# Refining a minibinder against an archaeal COQ10 START domain protein

The target is an archaeal coenzyme Q-binding protein COQ10 START domain-containing protein.

Target sequence: MATYTRRTRVAAPLSEVWEFHSKISGLEALTPEWMNLDVVDVRGPDGEPDPEELVTGSKVRMSMRPLGVGPAQRWTSHIVERECEDGAAVFRDEMIGGPFRKWVHTHQFYADGDETLVEDRLEYELPGGPLGRAASPAAVVGFEPMFRYRHRKTKELLE

Starting binder sequence: MKKLLYREDFDKGILIYEYEDGNVTTIIEAKDNGEYAEVEFTVEAEYLDFSLKLIAIIVELFDR

Modelled complex:
């Protein structure tokens, strides 16, 4: 198992950062255009289409075609935790059906006065057993630019 | 329970540990101007040489 973490400080209050990250429109805004993200279907925990918020149990079916090359990559993002209280918030999703053997993405937010500490933590495994584990650092080649973009864009939109 | 194999604290922090079962954990981190990035990964010892070649790439990614 491998873990990638990136942290930044956003000059905006927790409530604004949290509200932005709680919506599918936030996901779309924080994804680089060259990834060609397509949100195919959004369901609430009871199967209700197009929920107003992505609460625990929600499922988001996505398609992505990086740089427009190769076959589309499809997966379902399953929201497994959502909590906001007492100056902190967490949003956690898992990948169903994607290219990773494990993918757990934790979005963590802490209020710091009128600012917010934002942390993205990604626990992941590549397929392929011991060789996949040894190659896991190579995935950072994709994660680093994507999460740098995400943090930069968050600041651009909310500061 | 674990044995420190390597540590570097300059611009990038690198820590490498070996556990009793022969697994090796590497942690690479960078901190700059309120930004923080880290990767942690564990490999079986027989694959360590392969994964170490990837560490240089990660250091470059974090250093830009």
């Amino acid at each position: 198992m491998a873990t990638y973490t990136r942290r930044t400080r956003v000059a905006a209050p927790l409530s604004e950062v949290w509200e932005f990250h709680s919506k599918i429109s936030g996901l779309e805004a924080l994804t680089p255009e060259w990834m060609n993200l397509d949100v195919v279907d959004v369901r609430g925990p009871d199967g209700e289409p197009d929920p107003e918020e992505l609460v625990t149990g929600s499922k988001v079916r996505m398609s992505m075609r990086p740089l427009g090359v190769g076959p589309a990559q499809r997966w379902t993002s399953h929201i497994v935790e959502r909590e906001c209280e007492d100056g902190a918030a967490v949003f956690r999703d898992e990948m169903i059906g994607g290219p990773f053997r494990k993918w757990v993405h934790t979005h963590q937010f802490y209020a710091d006065g009128d600012e917010t500490l934002v942390e993205d933590r990604l626990e992941y495994e590549l397929p392929g057993g011991p060789l996949g584990r040894a190659a896991s650092p190579a995935a950072v080649v994709g994660f680093e630019p994507m999460f740098r973009y995400r943090h930069r864009k968050t600041k651009e939109l909310l500061e | 329970m674990k044995k420190l194999l390597y540590r570097e604290d300059f611009d990038k922090g690198i820590l490498i540990y070996e556990y009793e079962d022969g697994n090796v954990t590497t942690i690479i981190e960078a901190k700059d101007n309120g930004e923080y990035a880290e990767v942690e990964f564990t490999v079986e010892a027989e694959y360590l040489d392969f994964s170490l070649k990837l560490i240089a790439i990660i250091v470059e990614l974090f250093d830009r």

All structures and binding outcomes here are computed predictions, not measurements.

## Step 1: Leu54 to Phe and Ile58 to Arg

With Leu54 to Phe and Ile58 to Arg, predicted binding weakens sharply. In the starting binder's helix, Leu54 rests against target Ala135, Pro137 and Ala138, and Ile58 also meets that proline. The variant cannot be placed reliably on the target. Such a nonpolar patch may suit neither a bulky ring nor a charge, although the two effects cannot be separated. The starting design remains the baseline, the best design so far.

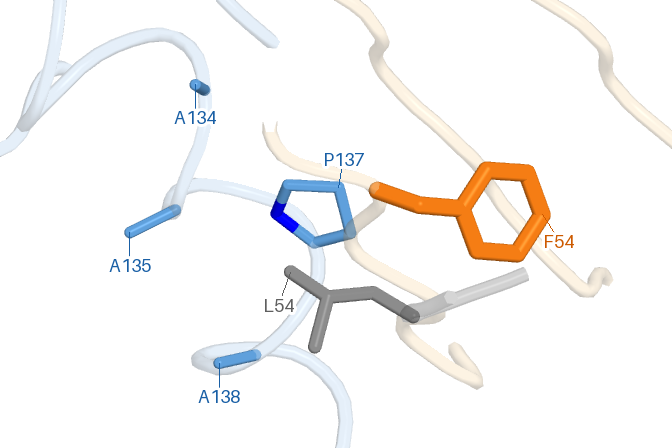
Leu54 to Phe is overlaid on the baseline pose, with the old side chain gray, the new one orange, and target Ala134, Ala135, Pro137 and Ala138 blue. These views use one predicted model apiece and draw its polar contacts as dashes; the text goes by what most predictions agree on, which may be fewer bonds.

## Step 2: Phe50 to Leu

In the Phe50 to Leu variant, predicted recognition of the target is far poorer. Phe50, on the binder's helix, lies against target Ala134 and Ala135, whereas the variant yields no dependable complex. Leucine is also hydrophobic, so the size or flat shape of the ring probably matters. Phe50 stays.

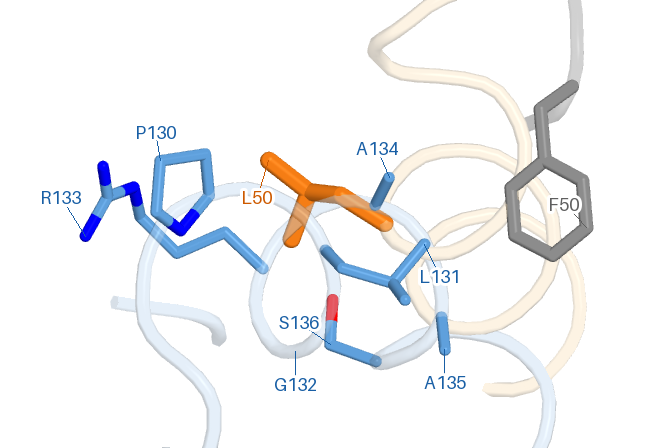
Phe50 to Leu is overlaid on the baseline pose beside target Pro130 through Ser136.

## Step 3: Lys53 to Pro

The expectation is that Lys53 to Pro strengthens binding. Neither residue at this helix position touches the target consistently, but binder Ile58 gains a contact with target Val140. Proline restricts the backbone and often bends a helix, so it may adjust how this one meets the target. Pro53 enters the baseline.

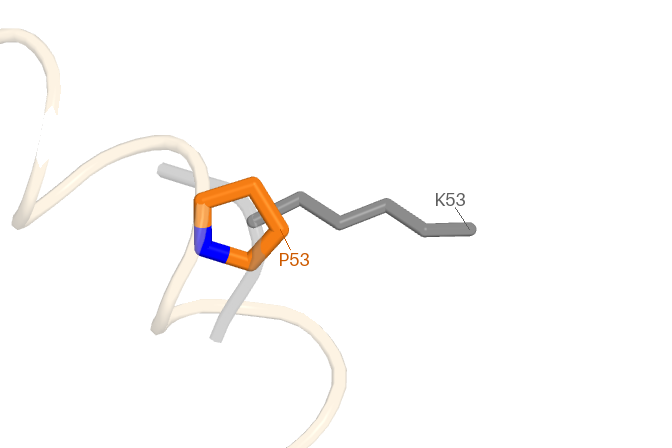
Lys53 to Pro is shown with no target residue near enough to draw.

## Step 4: Tyr17 to Leu

The predicted effect of Tyr17 to Leu on binding, judged against the baseline, is a large reduction. Tyr17 sits on the binder's second strand and has no lasting target contact, yet the variant has no trustworthy docked position. The contacts do not explain this; perhaps the ring supports the binder's own fold. Tyr17 is retained.

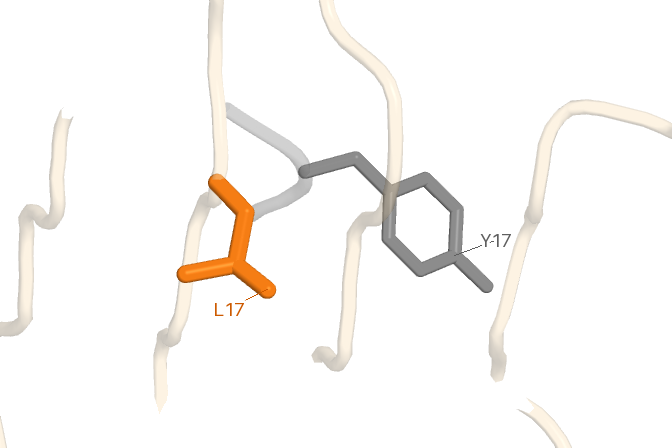
Tyr17 to Leu is overlaid on the baseline pose, with no target residue in drawing range.

## Step 5: Asn33 to Leu, Ser51 to Ala and Phe62 to Tyr

Together, Asn33 to Leu, Ser51 to Ala and Phe62 to Tyr leave the design a stronger predicted binder. On the binder's helix, Ser51 hydrogen-bonds to the backbone of target Ala134, while Ala51, lacking the hydroxyl, simply rests against it. Tyr62 contacts target Glu144 as Phe62 does. Loop position 33 has no regular target contact in either form.

Elsewhere, binder Thr42 gains a backbone hydrogen bond with target Met1. This step alone cannot assign the credit, and all three swaps enter the baseline.

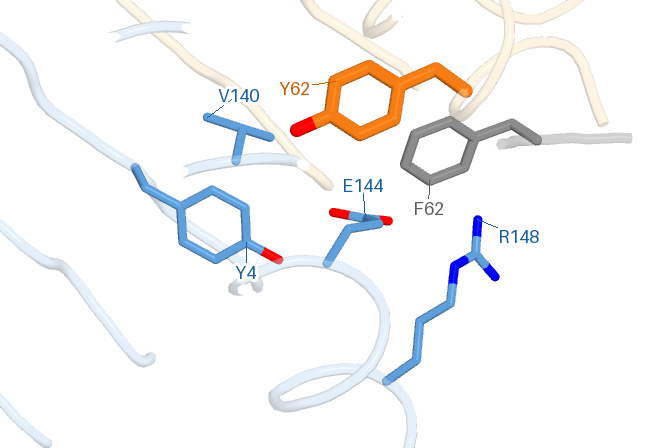
Phe62 to Tyr is shown with target Tyr4, Val140, Glu144 and Arg148.

## Step 6: Tyr36 to Gln, Leu54 to Arg and Ile58 to Phe

With Tyr36 to Gln, Leu54 to Arg and Ile58 to Phe, modelled binding weakens greatly. Gln36, on the binder's fourth strand, preserves the backbone hydrogen bond and packing with target Arg7. On the helix, Arg54 loses target Ala135 and Phe58 loses target Pro137.

Binder Glu38 gains a salt bridge to target Arg7, but binder Glu35 releases target Thr8 and Lys155, and binder Val39 leaves target Val140. Charge and bulk on the helix face may unsettle the strand as well. None of the swaps is kept.

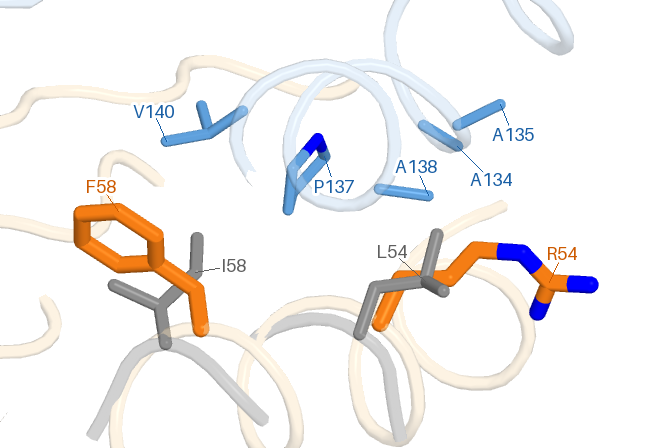
Leu54 to Arg and Ile58 to Phe are shown with target Ala134, Ala135, Pro137, Ala138 and Val140.

## Step 7: Ala51 to Glu and Ile58 to Met

In the variant carrying Ala51 to Glu and Ile58 to Met, computed recognition is much poorer. Binder position 51 shifts from target Ala134 to Pro137, while Met58 retains target Pro137 and Val140. The binder also loses hydrogen bonds to target Thr8 and Met1 and its contact with target Pro130. A long, charged glutamate may fit badly where alanine and serine sit close to the target, though methionine could share the blame. The baseline stands.

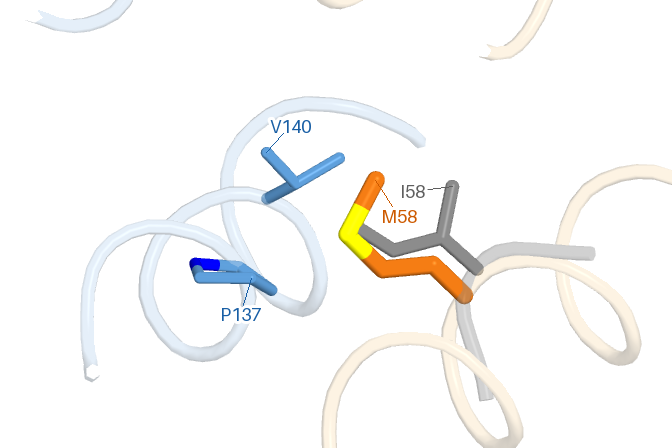
Ile58 to Met is shown with target Pro137 and Val140.

## Step 8: Ile58 to Val

Ile58 to Val is expected to leave binding about unchanged. Valine still reaches target Pro137 and Val140, and binder Leu61 picks up a contact with that same Val140. A slightly shorter, branched hydrophobic side chain apparently does the same job. With no clear gain, Ile58 stays.

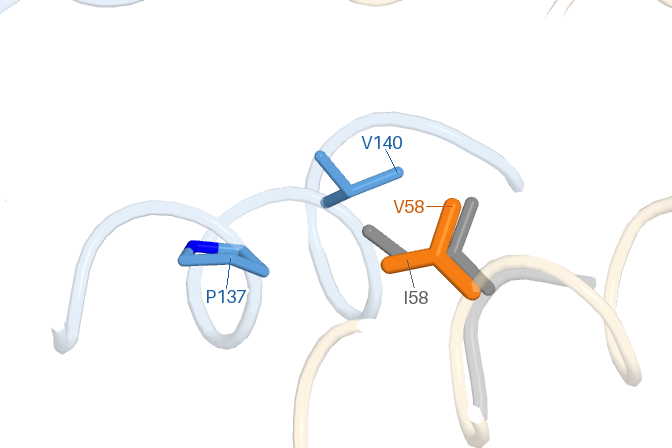
Ile58 to Val is shown with target Pro137 and Val140.

## Step 9: Leu33 to Asn

Judged against the baseline, the computed effect of Leu33 to Asn is a large drop in binding. Leu33 has no steady partner on the target, but restoring asparagine leaves the binder without a reliable placement. This reversal isolates one swap from step 5 and shows that leucine matters in this baseline. Direct contacts offer no explanation; it may stabilize the binder's loop. Leu33 is kept.

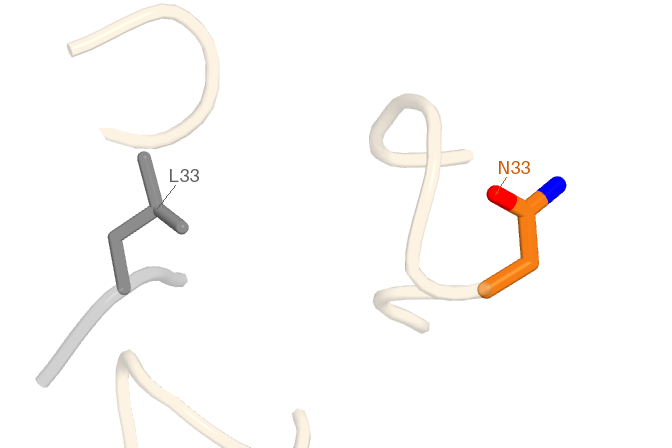
Leu33 to Asn is overlaid on the baseline pose, with no target residue close enough to appear.

## Step 10: Glu44 to Pro

Glu44 to Pro leaves the design a weaker predicted binder. Glu44, on the fourth strand, touches target Pro130 and forms a salt bridge with target Arg133. Proline keeps the first contact but has no charge for the second. Binder Tyr47 gains a contact with target Ala134, apparently too little to offset the lost bridge or the restricted backbone. Glu44 remains.

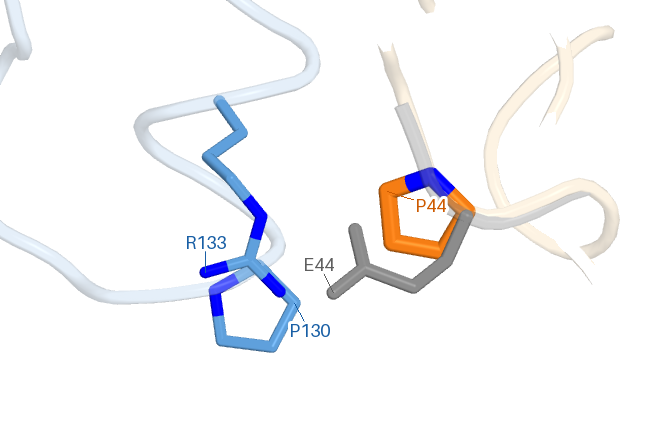
Glu44 to Pro is shown with target Pro130 and Arg133.

## Step 11: Glu35 to Asp, Val39 to Trp and Thr42 to Trp

With Glu35 to Asp, Val39 to Trp and Thr42 to Trp, all on the fourth strand, predicted binding falls steeply. Asp35 keeps its links to target Thr8 and Lys155 and adds a salt bridge to target Arg6. Trp39 retains target Tyr4 and Val140 and adds Glu144. Trp42 keeps the backbone bond to target Met1 and reaches target Arg133.

On the helix, binder Tyr47 and Tyr62 gain contacts, while Leu54 loses target Ala138 and Leu61 loses target Val141. The contacts do not readily explain so large a decline, though two tryptophans may crowd the interface. Added contacts need not mean a better fit, and the baseline is unchanged.

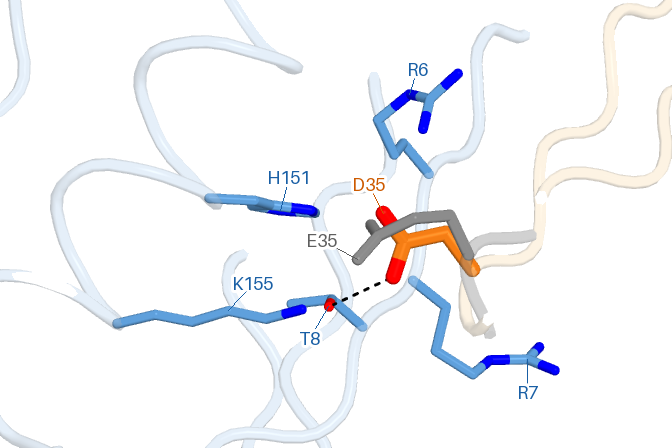
Glu35 to Asp is shown with target Arg6, Arg7, Thr8, His151 and Lys155.

## Step 12: Glu40 to Asn

In the Glu40 to Asn variant, modelled recognition is far poorer. Binder Glu40 pairs backbone to backbone with target Thr3, helping join the two strands, and the variant gives no credible complex. Asparagine could in principle make the same bond, so that contact does not account for the result. Glu40 stays.

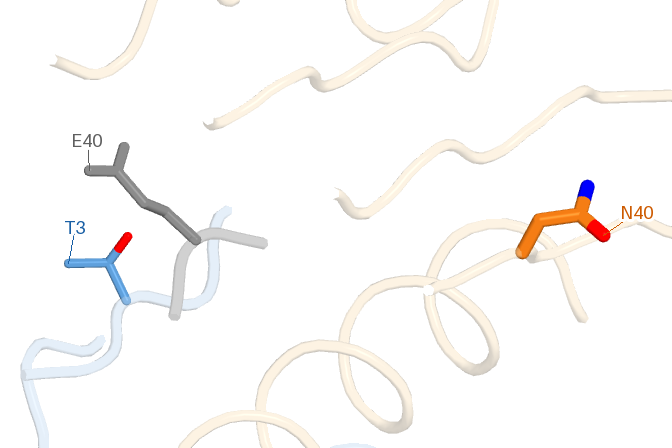
Glu40 to Asn is overlaid on the baseline pose beside target Thr3.

## Step 13: Glu35 to Gln and Phe41 to Leu

The prediction is that Glu35 to Gln with Phe41 to Leu greatly weakens binding. Neutral Gln35 trades the salt bridge with target Lys155 for a hydrogen bond and loses target Thr8. Phe41 lies against target Ala2, Ser136, Pro137 and Val140, whereas Leu41 meets target Tyr4 and Val140.

The binder shifts, breaking its backbone bonds to target Thr5 and Arg7. Its Asp32 now pairs with target Arg6 and Arg148, and its Leu33 touches target Arg152. The charge, the ring or both probably help keep the strands aligned. Neither swap is kept.

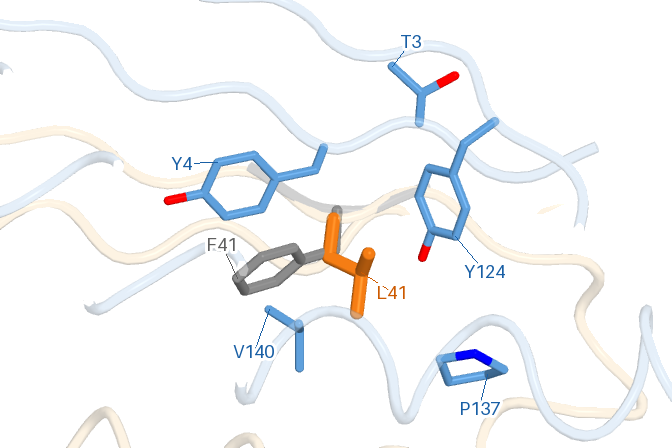
Phe41 to Leu is shown with the old binder overlaid on the new pose, among target Thr3, Tyr4, Tyr124, Pro137 and Val140.

## Step 14: Tyr62 to Trp

The predicted effect of Tyr62 to Trp on binding is roughly neutral. Tryptophan still lies against target Glu144 and adds a hydrogen bond to it. Meanwhile binder Val39, Phe41 and Thr42 lose their respective contacts with target Tyr4, Val140 and Met1. The gain and losses may cancel, and the baseline keeps Tyr62.

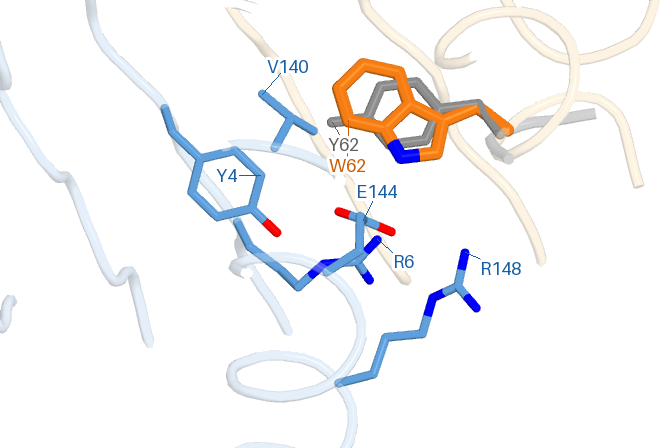
Tyr62 to Trp is shown with target Tyr4, Arg6, Val140, Glu144 and Arg148.

## Step 15: Ala51 to Ser and Tyr62 to Phe

Ala51 to Ser and Tyr62 to Phe make the design a stronger predicted binder. Ser51 recovers its hydrogen bond to the backbone of target Ala134, and Phe62 reaches target Tyr4 and Val140 as well as Glu144. These gains seem to outweigh the same losses seen in step 14, although neither swap is isolated.

Both enter the baseline. They undo two of the swaps from step 5, pointing to Leu33 as the source of that earlier gain.

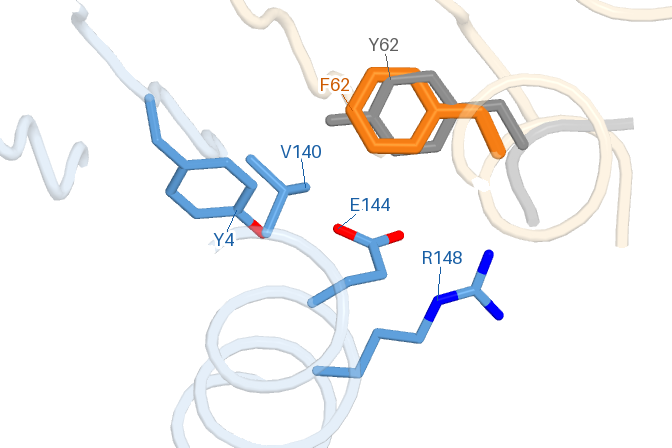
Tyr62 to Phe is shown with target Tyr4, Val140, Glu144 and Arg148.

## Step 16: Glu38 to Asp

With Glu38 to Asp, computed binding holds about steady. The shorter acid preserves the strand's backbone bond with target Thr5 and adds another hydrogen bond to it, while binder Phe62 loses target Val140. The exchange appears even, so Glu38 stays.

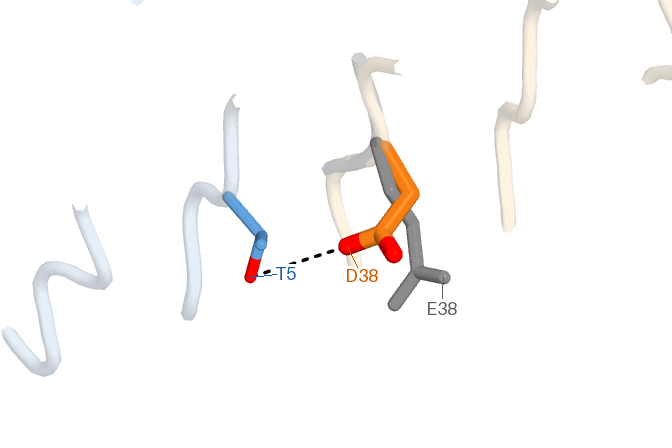
Glu38 to Asp is shown with target Thr5.

## Step 17: Glu40 to Leu

In the Glu40 to Leu variant, predicted recognition is much poorer. Where the baseline bonds to the backbone of target Thr3, the variant cannot be docked with confidence. Both polar asparagine and hydrophobic leucine fare badly here, suggesting that glutamate's charge or length serves a role the target contacts do not reveal. Glu40 is retained.

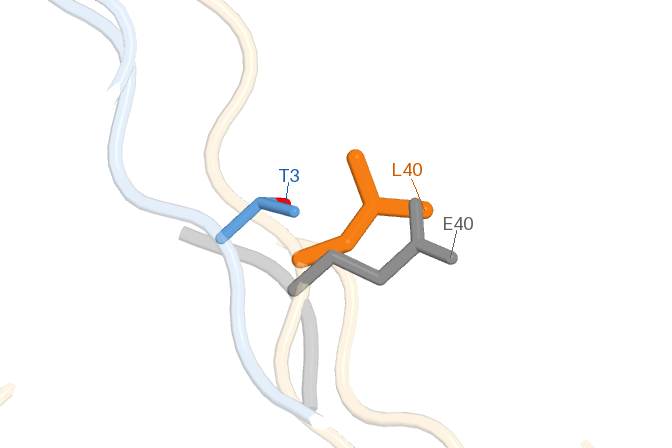
Glu40 to Leu is overlaid on the baseline pose beside target Thr3.

## Step 18: Glu44 to Arg and Arg64 to Lys

Glu44 to Arg with Arg64 to Lys is expected to leave binding much the same. Arg44 gives up target Pro130 and the salt bridge to target Arg133, while the binder's last residue only grazes target Arg148 in either form. The bridge thus seems dispensable, and the decline in step 10 may owe more to proline's backbone, unless Lys64 compensates here. Neither swap is adopted.

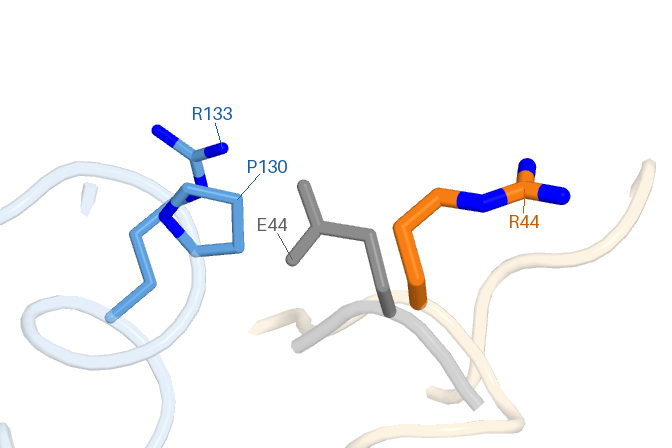
Glu44 to Arg is shown with target Pro130 and Arg133.

## The resulting design and what the target wants

The best design is the baseline from step 15: MKKLLYREDFDKGILIYEYEDGNVTTIIEAKDLGEYAEVEFTVEAEYLDFSLPLIAIIVELFDR

Its predicted binding is far better than that of the start, and its interface is modelled with confidence. It differs only by Asn33 to Leu and Lys53 to Pro, neither of which steadily contacts the target.

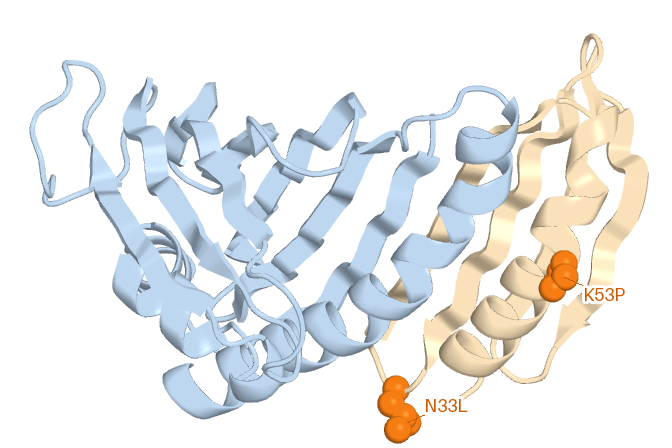
The whole final complex shows the target in pale blue and the binder in pale orange, with Leu33 and Pro53 as orange spheres.

The predictions favor a binder strand that pairs with the target's first strand, joining binder Tyr36, Glu38 and Glu40 to the backbones of target Arg7, Thr5 and Thr3. Acidic Glu35 on the binder meets target Arg6 and Lys155, while the binder's hydrophobic Val39, Phe41 and Val43 cover target Val140, Pro137 and Ala134.

They also favor a mostly nonpolar helix face against target Pro130 through Glu144. On the binder, that means aromatic rings at 47, 50 and 62, a small serine at 51, and aliphatic side chains at 54, 58 and 61, with valine tolerated at 58. Binder Tyr17, Leu33, Pro53 and the Glu40 side chain appear to help indirectly.

The predictions argue against replacing those supporting residues, putting leucine at binder position 50, or placing proline at 44. Less certainly, because the swaps come in groups, they disfavor charge or extra bulk at 51, 54 and 58, tryptophans at 39 and 42, and losing the acid at 35 together with the ring at 41.